Side chains at the interface between a minibinder and a glycerol-3-phosphate regulon repressor

The target was the glycerol-3-phosphate regulon repressor from Bacillota, represented by this sequence: MAQSAMLKEERHQQILNILYASGKVNVEELTRVFGCSHDTIRRDLSELEEQGILKRVYGGAIPWKRPAPGIDARKNVDKDEKYLVARKAVELVHPGELIAIDGGTTNTLFVSLLPVSIRLRVVTNSFPVAEELRKRPNADVTFLGGHYNKGSQTTVGELVLSQLKDYRFDQCFLGAYAVDAKRGVSVPYPYEDEAPVKKYLAENCRELNVLCDNSKLDKEANYIVCPLERITHLVCSRRVPEEMKKRYLNKII

The starting design was a minibinder of 63 residues: MTKEEEIRYKLISSQLVDILEALVHAKQNSLSGKERKELKEAIEKLEKIFIAHLDETDRRKRQ

In silico complex, binder last:
Amino acid sequence: MAQSAMLKEERHQQILNILYASGKVNVEELTRVFGCSHDTIRRDLSELEEQGILKRVYGGAIPWKRPAPGIDARKNVDKDEKYLVARKAVELVHPGELIAIDGGTTNTLFVSLLPVSIRLRVVTNSFPVAEELRKRPNADVTFLGGHYNKGSQTTVGELVLSQLKDYRFDQCFLGAYAVDAKRGVSVPYPYEDEAPVKKYLAENCRELNVLCDNSKLDKEANYIVCPLERITHLVCSRRVPEEMKKRYLNKII
Amino acid sequence: MTKEEEIRYKLISSQLVDILEALVHAKQNSLSGKERKELKEAIEKLEKIFIAHLDETDRRKRQ
């Protein structure tokens, strides 16, 4: 008579097996497969979503590891939000500092808005960021070699990490895919190889700036970078409600 | 907000960003202190218009 509890856990496992084998599940299909009500299946999917294992969509669910779009596809997404974030980031830069800048369209835009004469020492693993800095004659640029992730146009892997061990940065500027008040900064599939690099940078700078337009707030992904407490400035595009500012420990600027 | 209004508001936002980026690049490349000051003032005025446009867009979406 523990049928519901035992069947529920077994049913959840079989839902996940179907999901990963076919790339999606439908509520209609699952009701037929398991002989359950629509409400039972919807509740199962909601519980699995709360656990971060899948994402609900109309009529079913997809794996949480759905590929996030690459940097070229993101170039024109939320341009207005990215401009506002990048303009604020320019104001955080102090001439003469040693800074790290990683990848992402917002970081690329940020660098493109820096004064041409800016005097900096920059370490980056991002091809687009390095290319923008080529135009700044007084910026000393170290481009980190490593395994190239073509989707993000960044280098990743152990060689990148080994090069970073010689640095303690005045500031780091990290692009964001997802930031949550409880879970912190995270990275989605297929850019999980960025997470170790971002994590190292977050742990090895005096001030950590996370460039996070408002569309990235209250979002979670599977690969952890750092807790909210580590962030010095969460650079967002627009004002947020006072309640949200408090949830983010007043780090939103 | 209608679908047509939403498209129109997005086009305005895109155009404002393109203009702002162009002005910032012009300021970066200017050799004249007077010219840089004038461009800075233009950028600040246009940014205020841009923010006001975004705020109005958000207000209309909440209707």
């Amino acid at each position: 008579m523990a049928q519901s509890a035992m069947l529920k856990e077994e049913r959840h496992q079989q839902i996940l097996n179907i999901l990963y084998a076919s790339g999606k599940v439908n509520v209609e299909e699952l009701t037929r497969v398991f002989g359950c009500s629509h409400d039972t299946i919807r509740r199962d999917l909601s519980e699995l979503e709360e656990q971060g294992i899948l994402k609900r969509v109309y009529g079913g669910a997809i794996p949480w590891k759905r590929p996030a779009p690459g940097i070229d596809a993101r170039k024109n997404v939320d341009k207005d939000e990215k401009y506002l974030v990048a303009r604020k980031a320019v104001e955080l830069v102090h001439p003469g500092e040693l800074i790290a800048i990683d990848g992402g369209t917002t970081n690329t835009l940020f660098v493109s808005l820096l004064p041409v004469s800016i005097r900096l020492r920059v370490v980056t693993n991002s091809f687009p960021v390095a290319e923008e800095l080529r135009k700044r004659p007084n910026a000393d640029v170290t481009f980190l070699g490593g395994h190239y992730n073509k989707g993000s146009q960044t280098t990743v892997g152990e060689l990148v990490l080994s090069q970073l061990k010689d640095y303690r940065f005045d500031q780091c500027f990290l692009g964001a895919y997802a930031v949550d008040a409880k879970r912190g900064v995270s990275v989605p599939y297929p850019y999980e190889d960025e997470a170790p690099v971002k994590k190292y940078l977050a742990e090895n700078c005096r001030e950590l700036n996370v460039l996070c337009d408002n569309s990235k707030l209250d979002k979670e992904a599977n690969y952890i970078v750092c807790p909210l407490e580590r962030i010095t400035h969460l650079v967002c595009s627009r004002r947020v409600p006072e309640e949200m500012k408090k949830r983010y420990l007043n780090k939103i600027i | 907000m209608t679908k047509e209004e939403e498209i129109r508001y997005k086009l305005i936002s895109s155009q404002l960003v393109d203009i702002l980026e162009a002005l910032v690049h012009a300021k970066q490349n200017s050799l004249s202190g007077k010219e840089r000051k004038e461009l800075k003032e233009a950028i600040e005025k246009l940014e205020k218009i841009f923010i006001a446009h975004l705020d109005e867009t958000d207000r209309r979406k909440r209707q």

The site was mostly helical. On the target, Y83, L84, L109 and L113 offered hydrophobic surface, with charged K79, D80, E81 and R87 nearby. Loops supplied L114 to V116 and R238, and residues between Q14 and V33 extended the site. The binder approached it with two helices.

The structures and binding effects described here all came from computation, not measurement. Each design was built from and compared with the best one so far, called the parent.

The first design carried Q28→N in the binder's first helix, and predicted affinity rose. Glutamine had hydrogen-bonded to the target backbone at S112, L113 and L114 and rested against V116. Asparagine kept the bonds to L113 and L114 and lay against P115 instead, so the shorter amide may have fitted this loop more comfortably. Binder D55 also gained a salt bridge with target R238. This design became the parent.

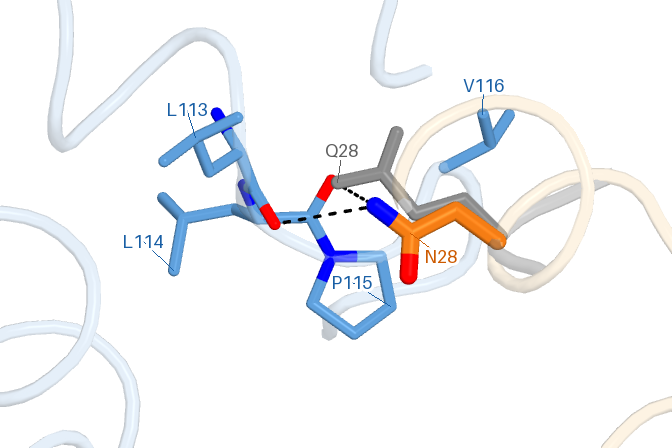
Q28→N beside target L113, L114, P115 and V116, with the old binder laid onto the new pose, the old side chain gray, the new one orange and target residues blue. Only one of the repeated predictions is pictured each time, with dashes for its possible hydrogen bonds; the text goes by what most predictions agree on, which may be fewer bonds.

With I51→K in the second helix, the design was inferior by the score. Both side chains touched target L84, but a branched hydrocarbon probably suited that leucine better than a flexible, charged chain. Elsewhere, binder L54 and D55 lost their polar links to target R238, and binder S14 lost a hydrogen bond to target Q14. Isoleucine stayed.

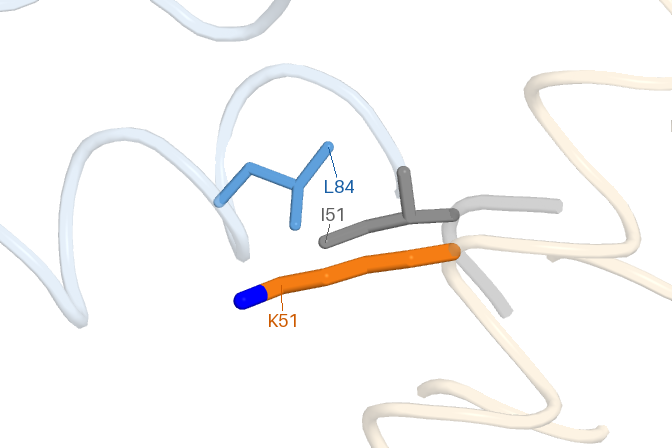
I51→K next to target L84.

The neighboring mutation F50→L made the design far more likely to bind, by the model. Phenylalanine had spread across target D80, Y83 and L84, whereas leucine met only L84. Binder S13 gained a hydrogen bond to target D80, although binder S14 lost its bond to target Q14. One reading is that the ring had crowded the aspartate, while leucine covered the hydrophobic spot and left room for a polar partner. L50 was carried forward.

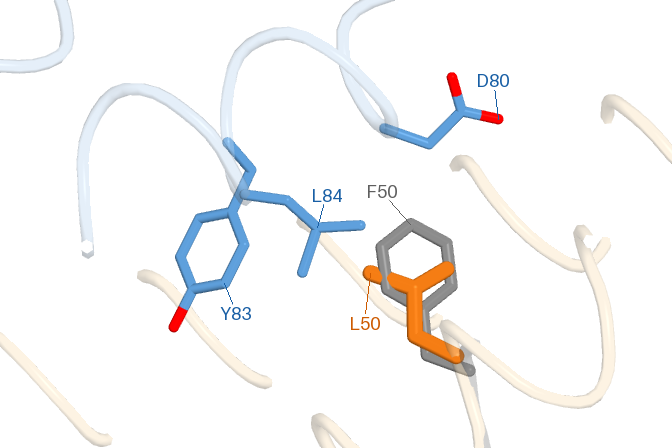
F50→L with target D80, Y83 and L84.

One turn along the second helix came L54→Y, and predicted affinity fell sharply. Leucine had lain against target D80 and R238. Tyrosine reached E81, L84 and R238 and hydrogen-bonded to the charged pair, while binder E21 lost its salt bridge with target K79. The new contacts looked attractive and did not explain so large a drop, though the bulky ring may have strained the fit. Leucine was retained.

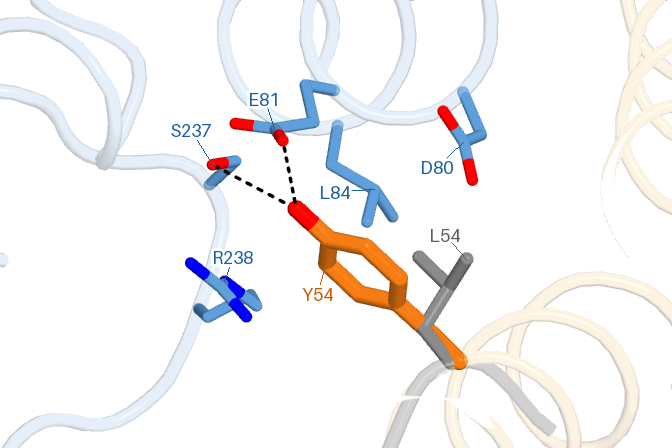
L54→Y among target D80, E81, L84 and R238.

In the first helix, E21→I left the design about level by the score. Glutamate had paired with target K79 and touched Y83. Isoleucine gave up the salt bridge and sat against Y83 and L109. Binder H25 gained a hydrogen bond to the backbone of target S112, but binder E4 lost its salt bridge with target R32, and binder I7 lost contact with target I18 and V33. Gains and losses seemed to cancel, and the parent stood.

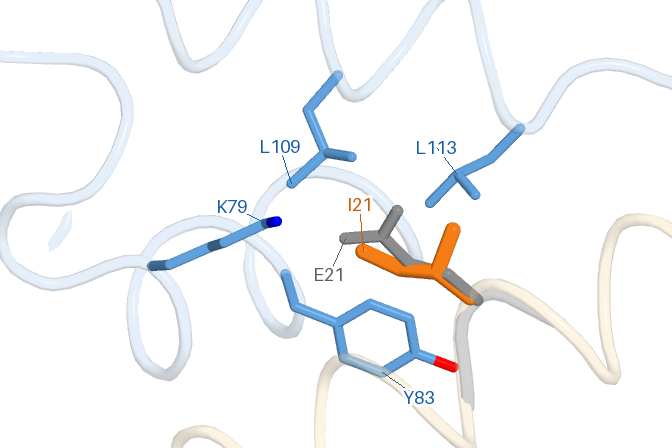
E21→I with target K79, Y83, L109 and L113.

The design with D55→W in the second helix was less likely to bind, by the model. Aspartate had formed a salt bridge with target R238, while tryptophan only grazed R238 and R239. The pairing of binder E21 with target K79 also disappeared. A large ring with little to rest on was apparently a poor exchange for a complementary charge, and D55 remained.

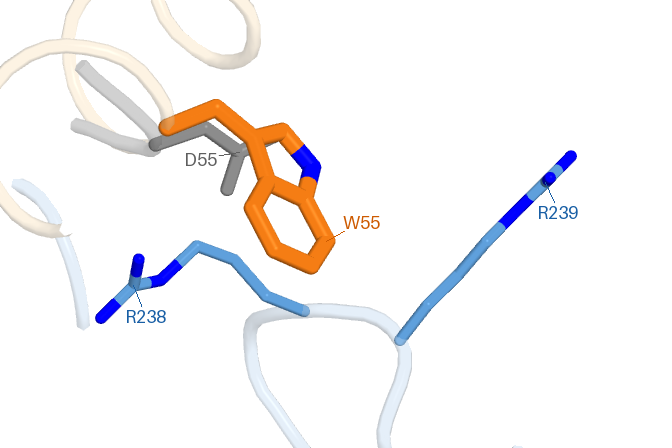
D55→W near target R238 and R239.

After E4→M, near the start of the first helix, predicted affinity was essentially unchanged. A salt bridge with target R32 gave way to hydrophobic contact with target V33. With charged and nonpolar partners side by side, this position seemed able to use either chemistry. The mutation was not kept.

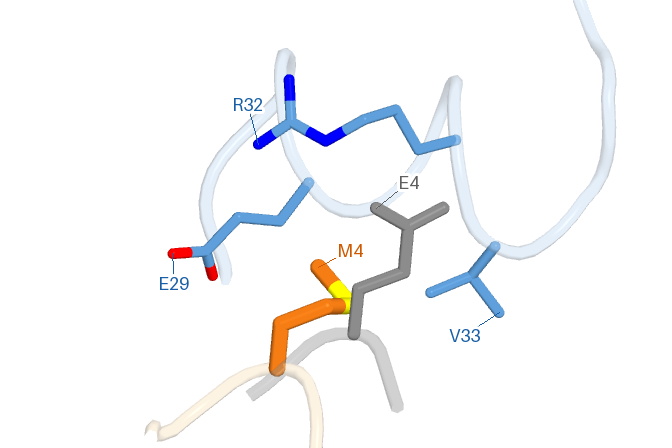
E4→M beside target E29, R32 and V33.

Back in the second helix, L50→H was inferior by the score. Histidine kept leucine's contact with target L84, and it also pressed against D80 and hydrogen-bonded to its backbone. Both rings tried here thus reached D80, and both ranked below leucine. That suggested a preference for a nonpolar side chain that stays clear of the aspartate. The parent kept L50.

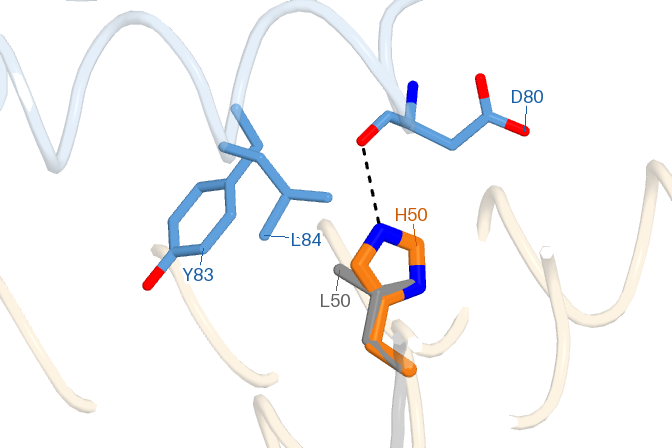
L50→H with target D80, Y83 and L84.

With D58→G, late in the second helix, predicted affinity fell. Aspartate had made a salt bridge with target R238, and glycine held no lasting contact with the target. The missing charge was a likely cause, and glycine's tendency to loosen helices may have added to it. D58 was preserved.

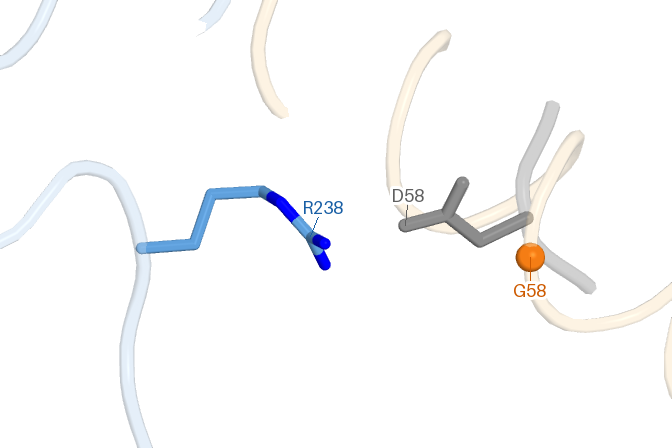
D58→G next to target R238.

The next design combined S14→L, V17→A and E21→I along the first helix, and it was superior by the score. Serine had lacked a stable partner in the parent, whereas leucine nestled among target N17, D78, K79 and D80. Valine had touched target K79, D80 and Y83, while alanine met only D80. Isoleucine traded glutamate's salt bridge for packing across target K79, Y83 and L109.

Elsewhere, binder L11 reached target I18, binder V24 reached target Y83, and binder H25 bonded to the backbone of target S112, although binder L54 lost touch with target D80. Broader hydrophobic coverage plausibly helped. Since E21→I alone had made little difference, the gain probably involved the other mutations or their combination, but none could be credited individually. All three passed into the new parent.

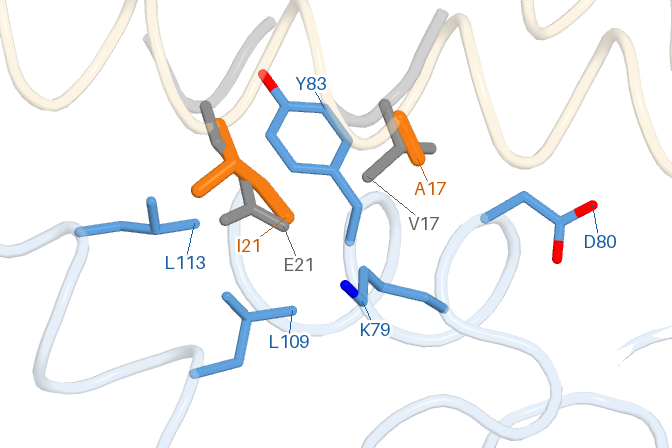
E21→I and V17→A with target K79, D80, Y83, L109 and L113.

With S13→G in the first helix, the design was about as likely to bind as its parent, by the model. Serine had touched and hydrogen-bonded to target D80, which glycine merely brushed. That bond therefore seemed dispensable in this parent, a reason for caution in crediting it with the earlier gain from F50→L. Serine stayed.

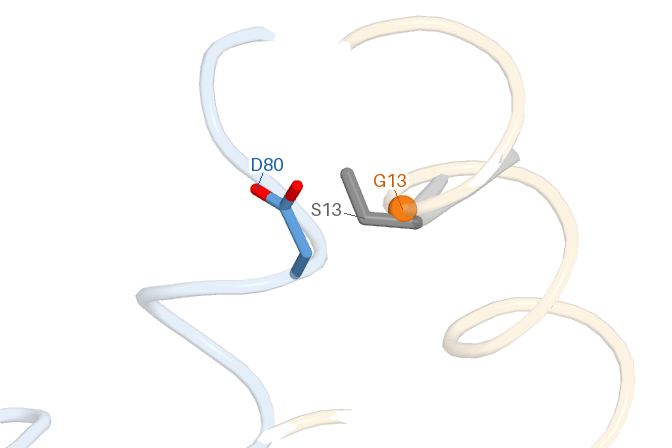
S13→G beside target D80.

Another design joined H25→F in the first helix with I43→D and L54→E in the second, and predicted affinity fell steeply. Phenylalanine lost histidine's bond to the backbone of target S112 and found no stable partner. Position 43 remained peripheral, skimming target Y83 and R87 before and only Y83 afterward. At position 54, leucine's contact with target R238 was replaced by a negative charge close to target D80 and E81. Binder V24 also parted from target Y83, and binder N28 lost its bond to target L113. Charge repulsion was a reasonable suspect, but the mutations' effects could not be separated. None was kept.

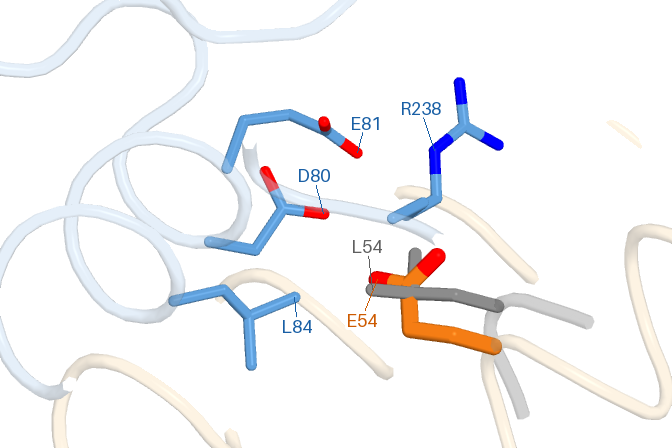
L54→E among target D80, E81, L84 and R238.

In the first helix, I21→K made the design less likely to bind, by the model. Isoleucine had spanned target K79, Y83 and L109, and lysine held on to L109 alone. Binder K10 and L14 also lost contact with target A21 and D78, respectively. Reduced packing, perhaps with an unwelcome positive charge near K79, could account for the result. The parent was unchanged.

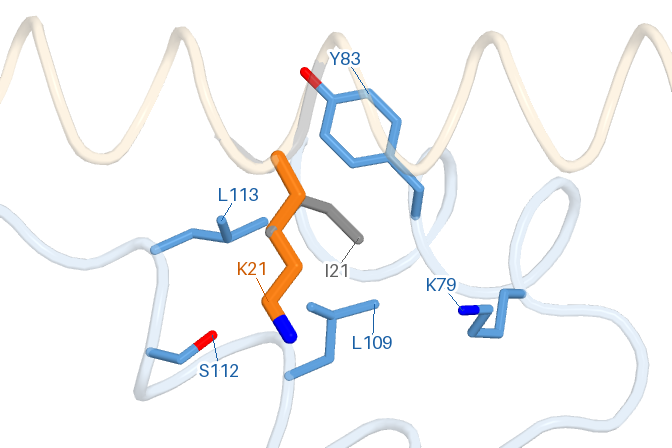
I21→K with target K79, Y83, L109, S112 and L113.

At the same position, I21→R was inferior by the score. Arginine preserved contact with target Y83 and L109 but brought its positive charge close to K79, which lost its salt bridge with binder D18. Binder L14 lost contact with target D78, and binder H25 lost its bond to target S112. Glutamate and isoleucine had been comparable here, so the likely problem with both lysine and arginine was their positive charge. I21 remained.

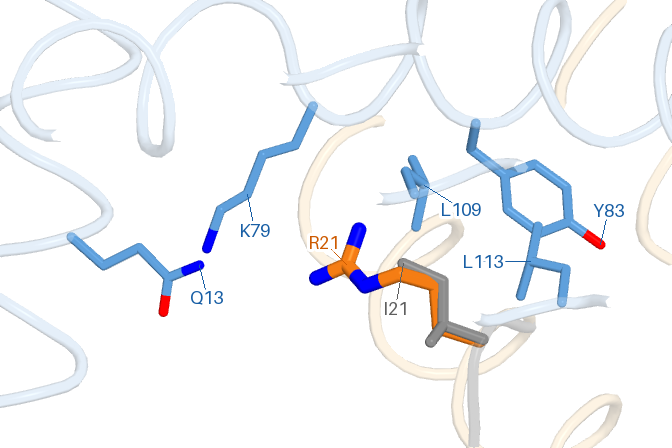
I21→R with target K79, Y83, L109 and L113.

In the second helix, E47→Y left the design far less likely to bind, by the model. Glutamate had rested against target Y83, hydrogen-bonded to it and formed a salt bridge with R87. The tyrosine variant could not be placed reliably on the target, so its contacts were unknown. Losing those interactions was a plausible cause, and the mutation was dropped.

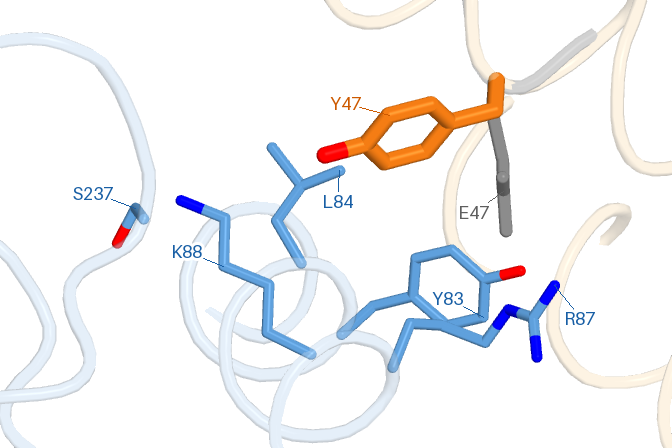
E47→Y, laid onto the parent's pose, with target Y83, L84, R87 and K88.

The best design overall carried S14→L, V17→A, E21→I, Q28→N and F50→L. It was far superior to the start by the score, and its interface was predicted with confidence.

Its sequence was: MTKEEEIRYKLISLQLADILIALVHAKNNSLSGKERKELKEAIEKLEKILIAHLDETDRRKRQ

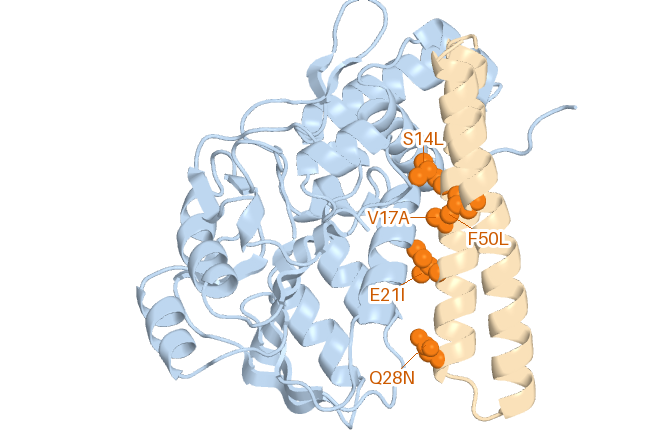
The whole final complex, with the target pale blue, the binder pale orange and side chains that differ from the start as orange spheres.

On the binder's first helix, the predictions favored a largely nonpolar face, with L14, a small A17 and I21 working as a set around target K79, D80, Y83 and L109. They preferred a short amide at binder position 28 for the target's backbone at L113 and L114. Binder positions 4 and 13 tolerated the substitutions tried.

On the second helix, the predictions favored aliphatic side chains at positions 50 and 51 against target L84, and leucine at 54 against target R238. Acidic residues flanked these best where the target offered an arginine, with binder E47 meeting R87 and binder D55 and D58 meeting R238. They argued against positive charge at binder positions 21 and 51, rings at 47, 50, 54 and 55, glycine at 58 and, less certainly, negative charge at 54 beside the target's D80 and E81.